Review of an antibody Fv designed against acyl carrier protein

The target is acyl carrier protein from Parvimonas micra: MLEKVREILVESLNIEGSEVVPTARLNEDLGIDSLSSIELALEIESEFDIKIEDEELMKLQTVQDVIDIINSKTK

The starting Fv, with heavy (H:) and light (L:) chains each numbered sequentially, is: VH: EVQLQQSGGELAKPGASVKMSCKSSGYTSSKIKMHWAKQAAGAGLEWIGYIIPGYGLAAYNAAFKGKATLAADKSSSTAYMAAAALTSEDSAVYYCARGLGRPMDYWGQGTTLTVSS VL: DVLMTQAPLTLPVSLGDQASISCRSSQALLGKRGSKYLEWYLQKPGQSPALLIYKASNLFSGVPDRFSGSGSGTDFTLKISRVEAEDLGVYYCFQSLHRPYTFGGGTKLEIK

The two are predicted to dock like this:
């Protein structure tokens, strides 16, 4: 799962792949701002055929949080 | 059926501002990107940027930062592009286009802006 | 910015001819997940651009199968197996991987 999330971040947001580790903070460590957060969420919804509610999106702070929400919605 | 209906043509004086609209129908627009593009006479197409209407968040081509401002009114399914400090170089047809993810699958009919010299 | 270079600038044809239009990008358009972020649009005279092909080779809904797209890396081609009158206009390639997104300069398909 981590590798799939890394590929999305690298491709969609031009994040350096080596910086994408589970503990990396989306904003503070990876520089993902509000627009990029929405774009990430939309890309994940499309890639995994899931729906992320706005309240859930606001709670995502690390790469691990992204992995956890994908896993919780994909069995 | 997806439809994008743009506002009518505009004639403006140098230094003025203009605001044009793009009303969408036939789909739920809140999470779907609305792109804008410029086509000057005798020139090709330039990508201006997009807005995600439900969030009011926009991305811009740096060449249009400070010139163009994108906005949306979710309740009316209408996206807007404003252009400020107009010059004759801003005379063009402006298109809105719906994002199919990244490609632009349906386009409005265009709004012609003429800035008098 | 990614420079998109189309050739030829003008392509004169007779109806029924095969036509081929090239598009080259200054950077690769292959995403990490394997998609090729190259689109083709047709702008018929007096009309808005219309999507023909997305992700280099996928025909958009309603586009006739006489159109095909191919290519990889930085080198892409649009082909029309038999040109019809409704195919005349200006063809634009467009890259949607690298911001700012950019169009090619256009190829005008016209009657000899």
């Amino acid at each position: 799962m981590l590798e799939k999330v890394r590929e999305i971040l690298v491709e969609s947001l031009n994040i350096e792949g080596s910086e994408v580790v589970p503990t990396a903070r989306l904003n503070e460590d990876l520089g993902i701002d509000s627009l990029s957060s929405i774009e990430l969420a939309l890309e994940i919804e499309s890639e995994f055929d899931i729906k992320i509610e706005d309240e859930e999106l606001m709670k995502l702070q690390t790469v691990q949080d992204v992995i956890d929400i994908i896993n919780s919605k994909t069995k | 059926e997806v439809q994008l209906q743009q506002s009518g043509g505009e004639l403006a004086k140098p230094g003025a501002s203009v605001k044009m609209s793009c009303k969408s129908s036939g789909y739920t627009s809140s999470k779907i990107k609305m792109h804008w593009a410029k086509q000057a006479a005798g020139a090709g197409l330039e990508w201006i940027g997009y807005i995600i209407p439900g969030y009011g968040l926009a991305a811009y081509n740096a060449a249009f930062k400070g010139k163009a401002t994108l906005a949306a009114d979710k309740s009316s399914s209408t996206a807007y592009m404003a252009a400020a400090a107009l010059t004759s170089e801003d005379s063009a047809v402006y298109y809105c286009a719906r994002g199919l993810g990244r490609p632009m699958d349906y386009w409005g009919q265009g709004t012609t802006l003429t800035v008098s010299s | 910015d990614v420079l998109m270079t189309q050739a030829p600038l003008t392509l004169p044809v007779s109806l029924g001819d095969q036509a081929s239009i090239s598009c080259r990008s200054s950077q690769a358009l292959l995403g990490k997940r394997g998609s090729k972020y190259l689109e083709w649009y047709l702008q018929k005279p007096g009309q808005s651009p219309a999507l023909l092909i997305y992700k280099a080779s996928n025909l958009f809904s309603g586009v006739p199968d006489r159109f095909s797209g191919s290519g990889s890396g930085t080198d892409f081609t649009l082909k029309i197996s038999r040109v019809e009158a409704e195919d005349l206009g200006v063809y634009y390639c467009f890259q949607s991987l690298h911001r700012p997104y950019t169009f090619g300069g256009g190829t005008k398909l016209e009657i000899k």

All structures and binding effects here are computed rather than measured, and may be mistaken.

Round 1 puts phenylalanine in place of H:Tyr55 and serine in place of L:Gly31, and is predicted to destabilize the complex severely. The tyrosine, in CDR-H2, rests against the target's Ile38 and Asp54 and hydrogen-bonds to the aspartate, which phenylalanine cannot do. The glycine, in CDR-L1, only grazes the target's Glu11. The variant has no reliable pose, and this round cannot separate the two effects.

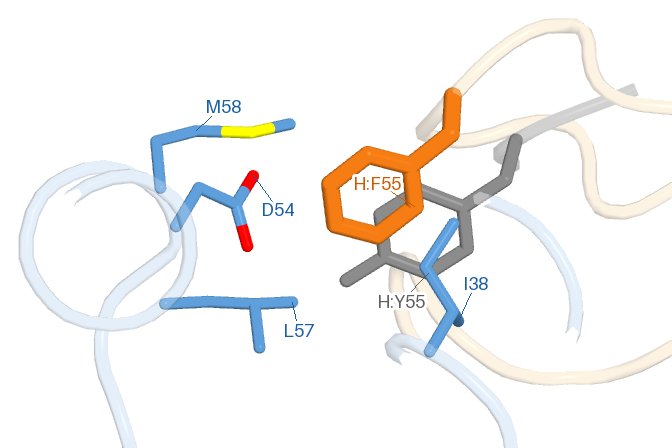
Phenylalanine in place of H:Tyr55 near the target's Ile38, Asp54, Leu57 and Met58, with the old side chain gray, the new one orange and target residues blue. Throughout, dashed lines are the polar contacts of just the one model drawn; only those that persist from model to model count as bonds in the text.

Round 2 tries aspartate in place of H:Lys31 with glutamate in place of L:Arg99, for a large predicted loss. The lysine, in CDR-H1, touches the target's Leu42 and forms a salt bridge with Glu45, while the arginine, in CDR-L3, pairs with Glu39. Reversing both charges probably turns attraction into repulsion, though neither substitution is isolated.

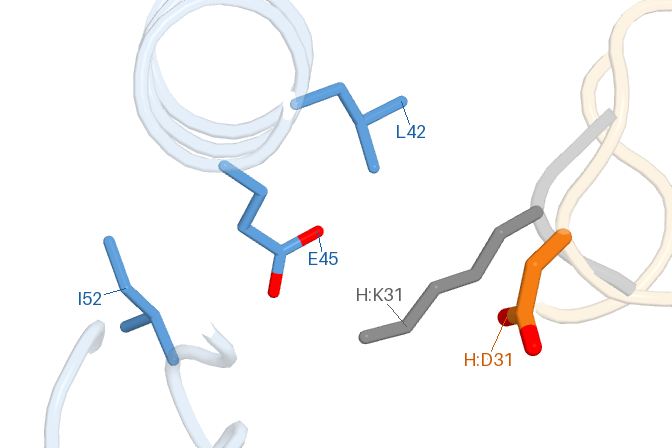
Aspartate in place of H:Lys31, laid onto the earlier pose beside the target's Leu42, Glu45 and Ile52.

In round 3, phenylalanine in place of H:Tyr55, on its own, is predicted to diminish binding sharply. The ring remains and only the hydroxyl goes, yet the model can no longer place the Fv with confidence. This points to the hydrogen bond with the target's Asp54 as an anchor.

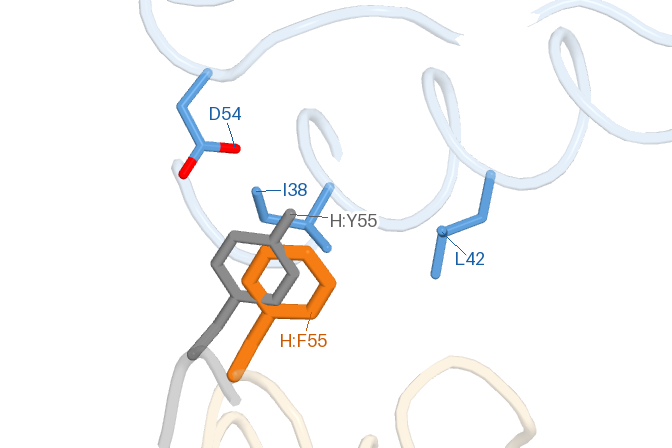
Phenylalanine in place of H:Tyr55, with the target's Ile38, Leu42 and Asp54.

Round 4 places lysine at the position of L:Arg99 and is predicted to stabilize the complex. Both residues form a salt bridge with the target's Glu39. The smaller charged group of lysine may fit more easily, but the contacts do not explain the gain. This variant becomes the working design.

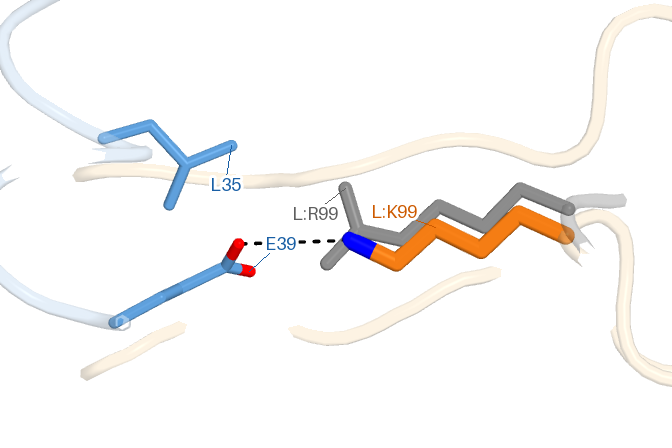
Lysine in place of L:Arg99, near the target's Leu35 and Glu39.

Round 5 applies phenylalanine in place of H:Tyr55 and serine in place of L:Gly31 to the new working design, and the pair is predicted to be very harmful. The missing hydroxyl for the target's Asp54 could account for this alone, so the serine's effect near Glu11 remains unknown.

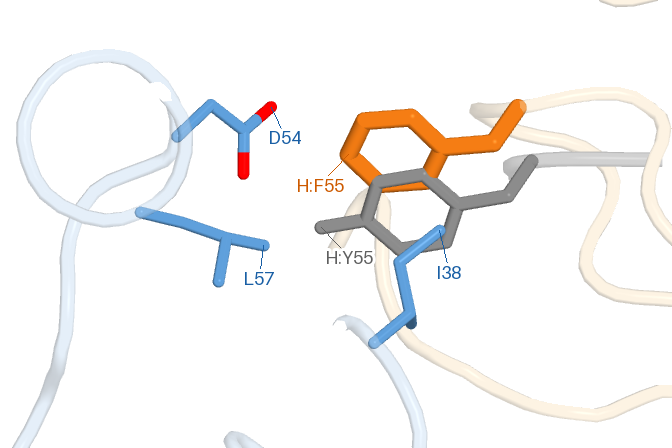
Phenylalanine in place of H:Tyr55, shown with the target's Ile38, Asp54 and Leu57.

With arginine in place of L:Gly31, the round 6 variant is predicted to bind far more weakly. A positive charge might seem suited to the target's nearby Glu11, but no convincing pose emerges. The long side chain may crowd its neighbors L:Lys32 and L:Arg33, which already engage that glutamate.

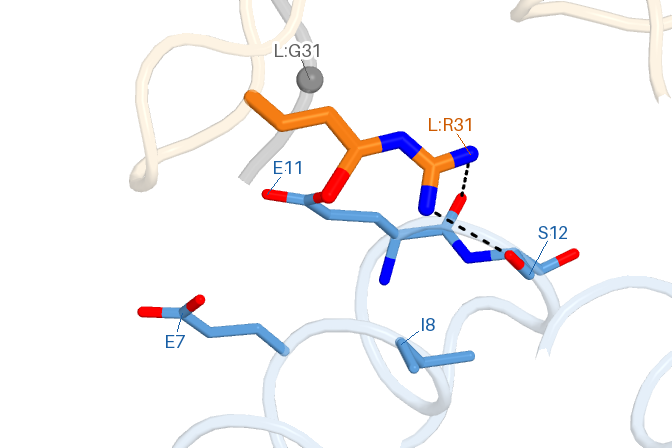
Arginine in place of L:Gly31, near the target's Glu7, Ile8, Glu11 and Ser12.

Round 7 combines leucine in place of H:Lys31 with arginine in place of L:Gly31, giving a large predicted loss. Leucine could offer a hydrophobic surface to the target's Leu42 but cannot pair with Glu45. Since the arginine is already unfavorable alone, the leucine cannot be judged here.

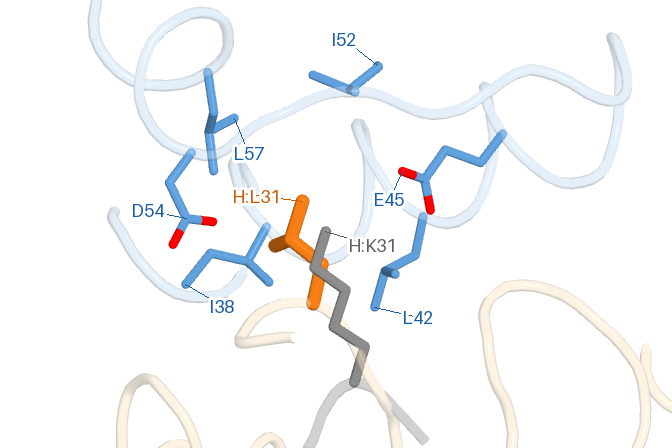
Leucine in place of H:Lys31, among the target's Ile38, Leu42, Glu45, Ile52, Asp54 and Leu57.

Round 8 tests phenylalanine in place of H:Tyr55 alone in the working design, and it is predicted to destabilize the complex greatly. As in round 3, keeping a ring for the target's Ile38 seems insufficient without a donor for Asp54, and having lysine at L:99 does not compensate.

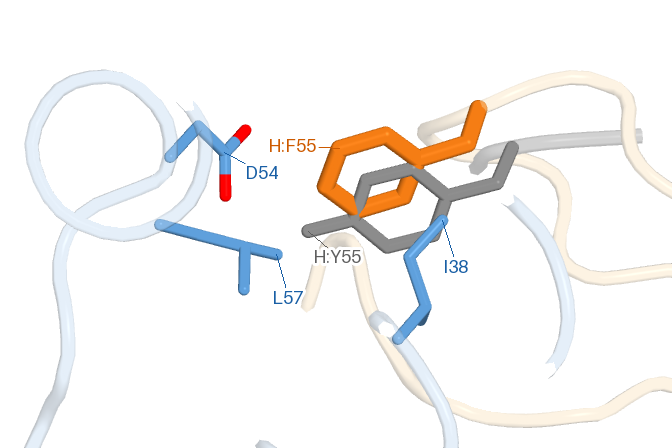
Phenylalanine in place of H:Tyr55, beside the target's Ile38, Asp54 and Leu57.

Round 9, histidine in place of H:Tyr50, is predicted to diminish binding steeply. This CDR-H2 tyrosine lies against the target's Glu39 and hydrogen-bonds to it. Histidine can also donate a hydrogen bond, but it is shorter and may not reach. The variant's pose is too uncertain to confirm this.

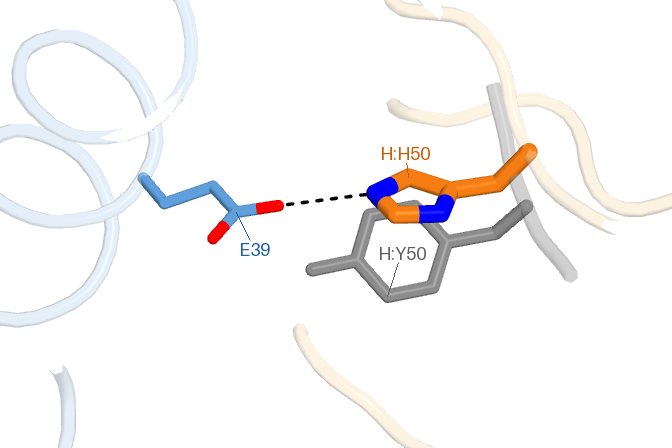
Histidine in place of H:Tyr50, with the target's Glu39.

In round 10, isoleucine in place of H:Ala58 is predicted to be very harmful. The alanine, also in CDR-H2, just brushes the target's Leu35, so the contacts offer little explanation. A bulky, branched side chain may distort the loop that carries H:Tyr55 and H:Leu57.

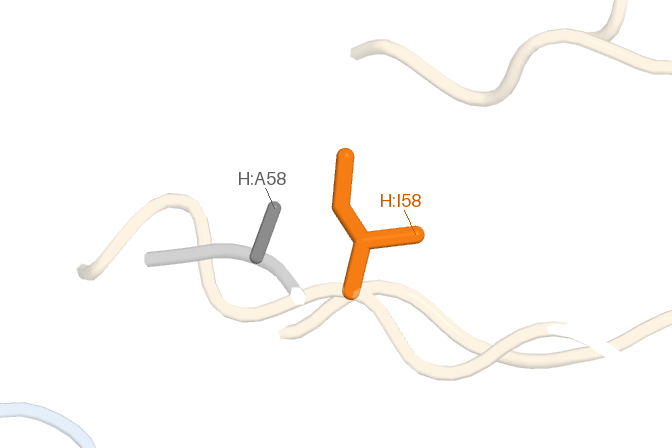
Isoleucine in place of H:Ala58, with no target residue close enough to draw.

Round 11 introduces proline in place of L:Lys32, and the variant is predicted to bind much more weakly. The lysine leans on the target's Glu7, and its backbone hydrogen-bonds to Glu11. Proline has no backbone amide hydrogen and restricts the loop's shape, either of which could break that hold.

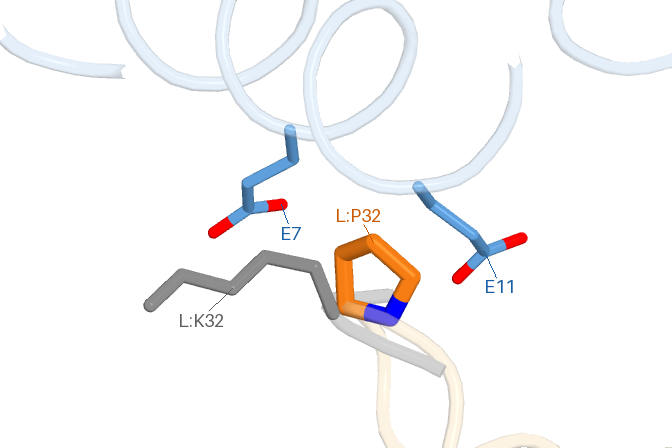
Proline in place of L:Lys32, laid onto the earlier pose near the target's Glu7 and Glu11.

Asparagine in place of L:Lys99 brings a large predicted loss in round 12. Being short and neutral, it cannot reproduce the salt bridge with the target's Glu39. Arginine and lysine both support a defined pose, so this position appears to need a long, positively charged side chain.

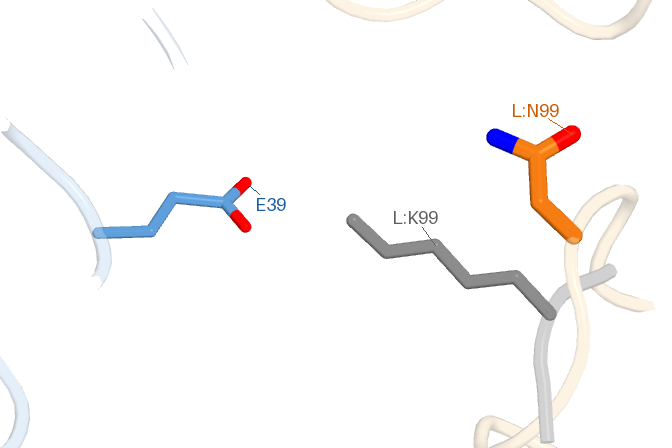
Asparagine in place of L:Lys99, with the target's Glu39.

Round 13 pairs glutamine in place of H:Tyr50 with phenylalanine in place of H:Leu57, and is predicted to destabilize the complex badly. Glutamine, like histidine, may fall short of the target's Glu39, while phenylalanine adds bulk where the leucine sits against Ser34 and Leu35. Either or both could be responsible.

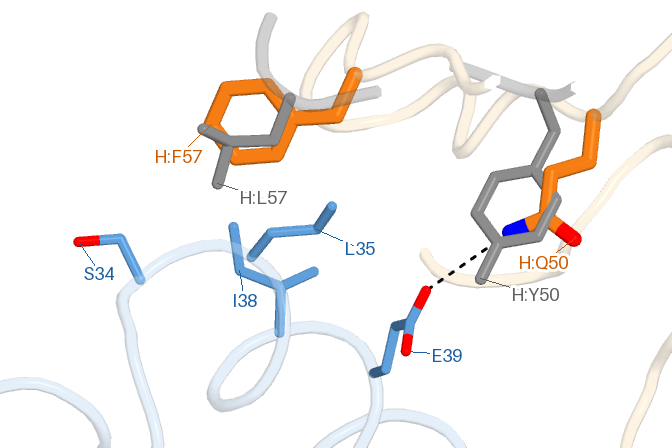
Glutamine in place of H:Tyr50 and phenylalanine in place of H:Leu57, near the target's Ser34, Leu35, Ile38 and Glu39.

Round 14 puts histidine in place of H:Gly101 and arginine in place of L:His98, which together are predicted to boost binding. Neither old residue has a lasting contact with the target. The new histidine, in CDR-H3, hydrogen-bonds to the target's Ser46. The arginine, in CDR-L3, reaches the backbone of Glu11 and both touches and hydrogen-bonds to Asn14. Elsewhere, H:Lys33 gains a salt bridge with Glu39. The added polar contacts plausibly explain the gain, though neither substitution can take sole credit. Both enter the working design.

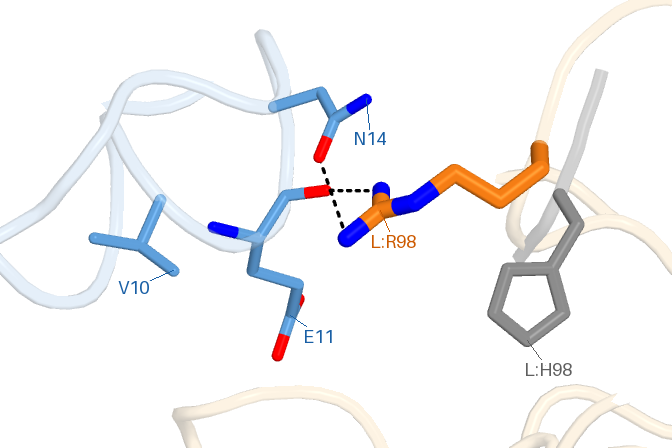
Arginine in place of L:His98, near the target's Val10, Glu11 and Asn14.

Round 15, alanine in place of H:Lys31 with arginine in place of H:Tyr55, is predicted to be strongly harmful. Alanine gives up the salt bridge with the target's Glu45 and most of the surface offered to Leu42. Arginine could in principle pair with Asp54, but lacks the tyrosine's ring against Ile38. With no dependable pose and two changes, the cause stays open.

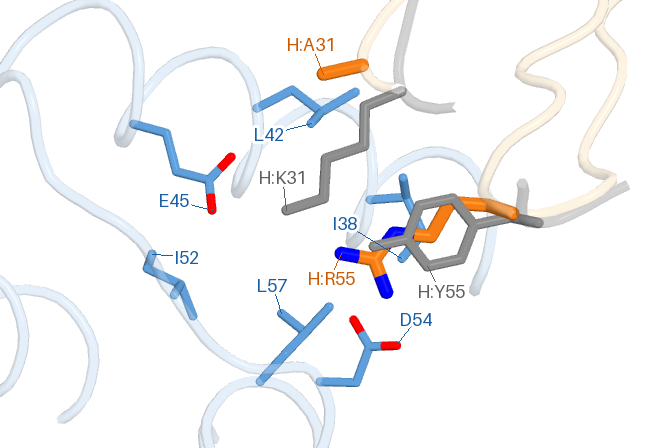
Alanine in place of H:Lys31 and arginine in place of H:Tyr55, laid onto the earlier pose with the target's Ile38, Leu42, Glu45, Ile52, Asp54 and Leu57.

Round 16 uses glutamate in place of H:Asp105 and yields a large predicted gain. Neither residue at this CDR-H3 position makes steady contact with the target, but the interface shifts. H:Ser30 gains a hydrogen bond to the target's Asp54, and H:Lys31 settles against Ile38 and Ala41. Meanwhile H:Arg102 and L:Arg33 lose hydrogen bonds to Ser12, and L:Lys32 leaves Val10. The effect is presumably indirect, with the longer side chain perhaps adjusting the loop and seating CDR-H1 more closely. The working design adopts the glutamate.

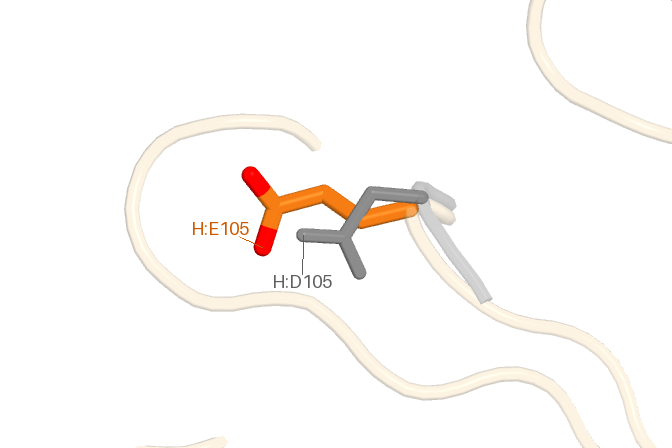
Glutamate in place of H:Asp105, with the old binder laid onto the new pose and no target residue close enough to draw.

In round 17, aspartate in place of L:Gly31 is predicted to be harmless, with no clear benefit. It touches the target's Glu11, bringing like charges together, and L:Arg33 loses its contact with Ile8. Added packing may offset those costs. Glycine is therefore not the only option, and the arginine's trouble in round 6 may lie in its length or positive charge. The working design keeps glycine.

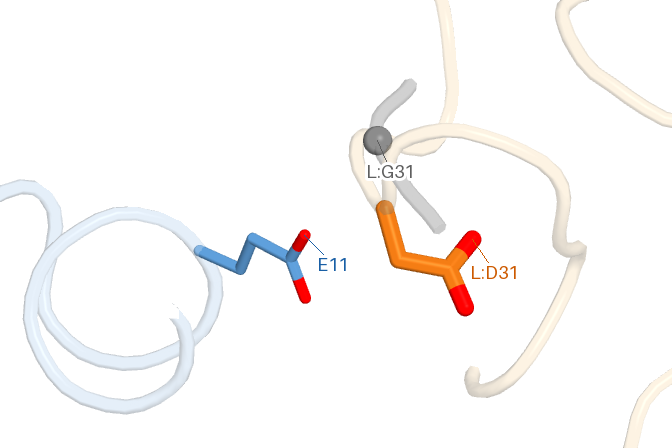
Aspartate in place of L:Gly31, beside the target's Glu11.

Round 18, serine in place of H:Lys31, is predicted to diminish binding drastically. The lysine now runs along the target's Ile38, Ala41, Leu42 and Glu45, forming a salt bridge with Glu45 and a hydrogen bond to the backbone of Ile52. Serine has neither the reach nor the charge. This isolated substitution supports the lysine's importance, which the earlier pairs could only suggest.

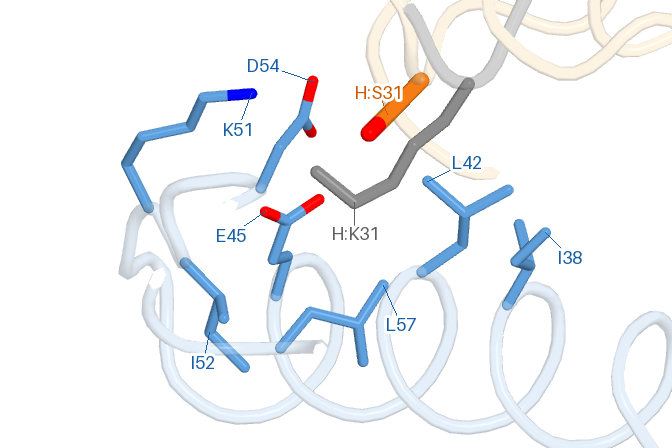
Serine in place of H:Lys31, with the target's Ile38, Leu42, Glu45, Lys51, Ile52, Asp54 and Leu57.

The best design overall comes from round 16 and carries H:His101, H:Glu105, L:Arg98 and L:Lys99. It has a confidently modelled interface and is predicted to bind far more tightly than the start.

Its sequence is: VH: EVQLQQSGGELAKPGASVKMSCKSSGYTSSKIKMHWAKQAAGAGLEWIGYIIPGYGLAAYNAAFKGKATLAADKSSSTAYMAAAALTSEDSAVYYCARGLHRPMEYWGQGTTLTVSS VL: DVLMTQAPLTLPVSLGDQASISCRSSQALLGKRGSKYLEWYLQKPGQSPALLIYKASNLFSGVPDRFSGSGSGTDFTLKISRVEAEDLGVYYCFQSLRKPYTFGGGTKLEIK

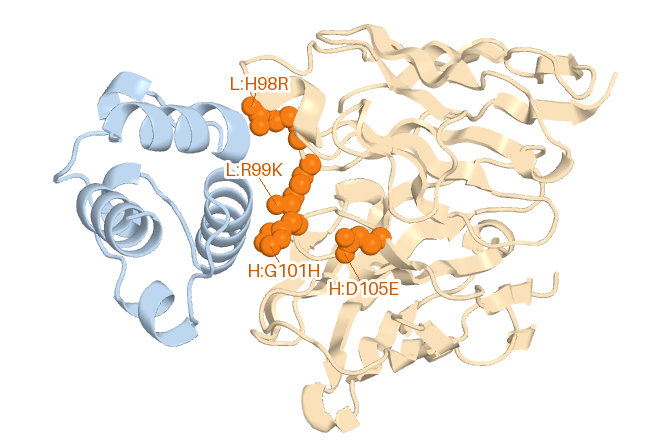
The final complex, with the target pale blue, the binder pale orange and side chains that differ from the start as orange spheres.

For this target, the predictions favor positive charges and hydrogen-bond donors facing its acidic residues. The best-supported positions are lysine at H:31 for the target's Glu45, tyrosine at H:55 for Asp54, and tyrosine at H:50 with lysine at L:99 for Glu39. H:Lys33 also pairs with Glu39, L:Arg33 with Glu43 and Glu47, and L:Lys36 with Glu47, though these are untested. The backbone of L:Lys32 holds Glu11. H:Ile52, H:Leu57 and H:Leu100 provide hydrophobic cover for the target's Leu35, Ile38 and Leu42.

The predictions also favor keeping H:His101, which in the final pose hydrogen-bonds to the target's Glu45, together with L:Arg98 near Asn14, and glutamate at H:105 despite its lack of direct contact. They argue against removing the hydroxyl at H:55, shortening H:Tyr50, using short neutral residues at H:31 or L:99, and placing proline at L:32, isoleucine at H:58 or arginine at L:31. Even on this acidic surface, extra positive charge appears useful only where it fits.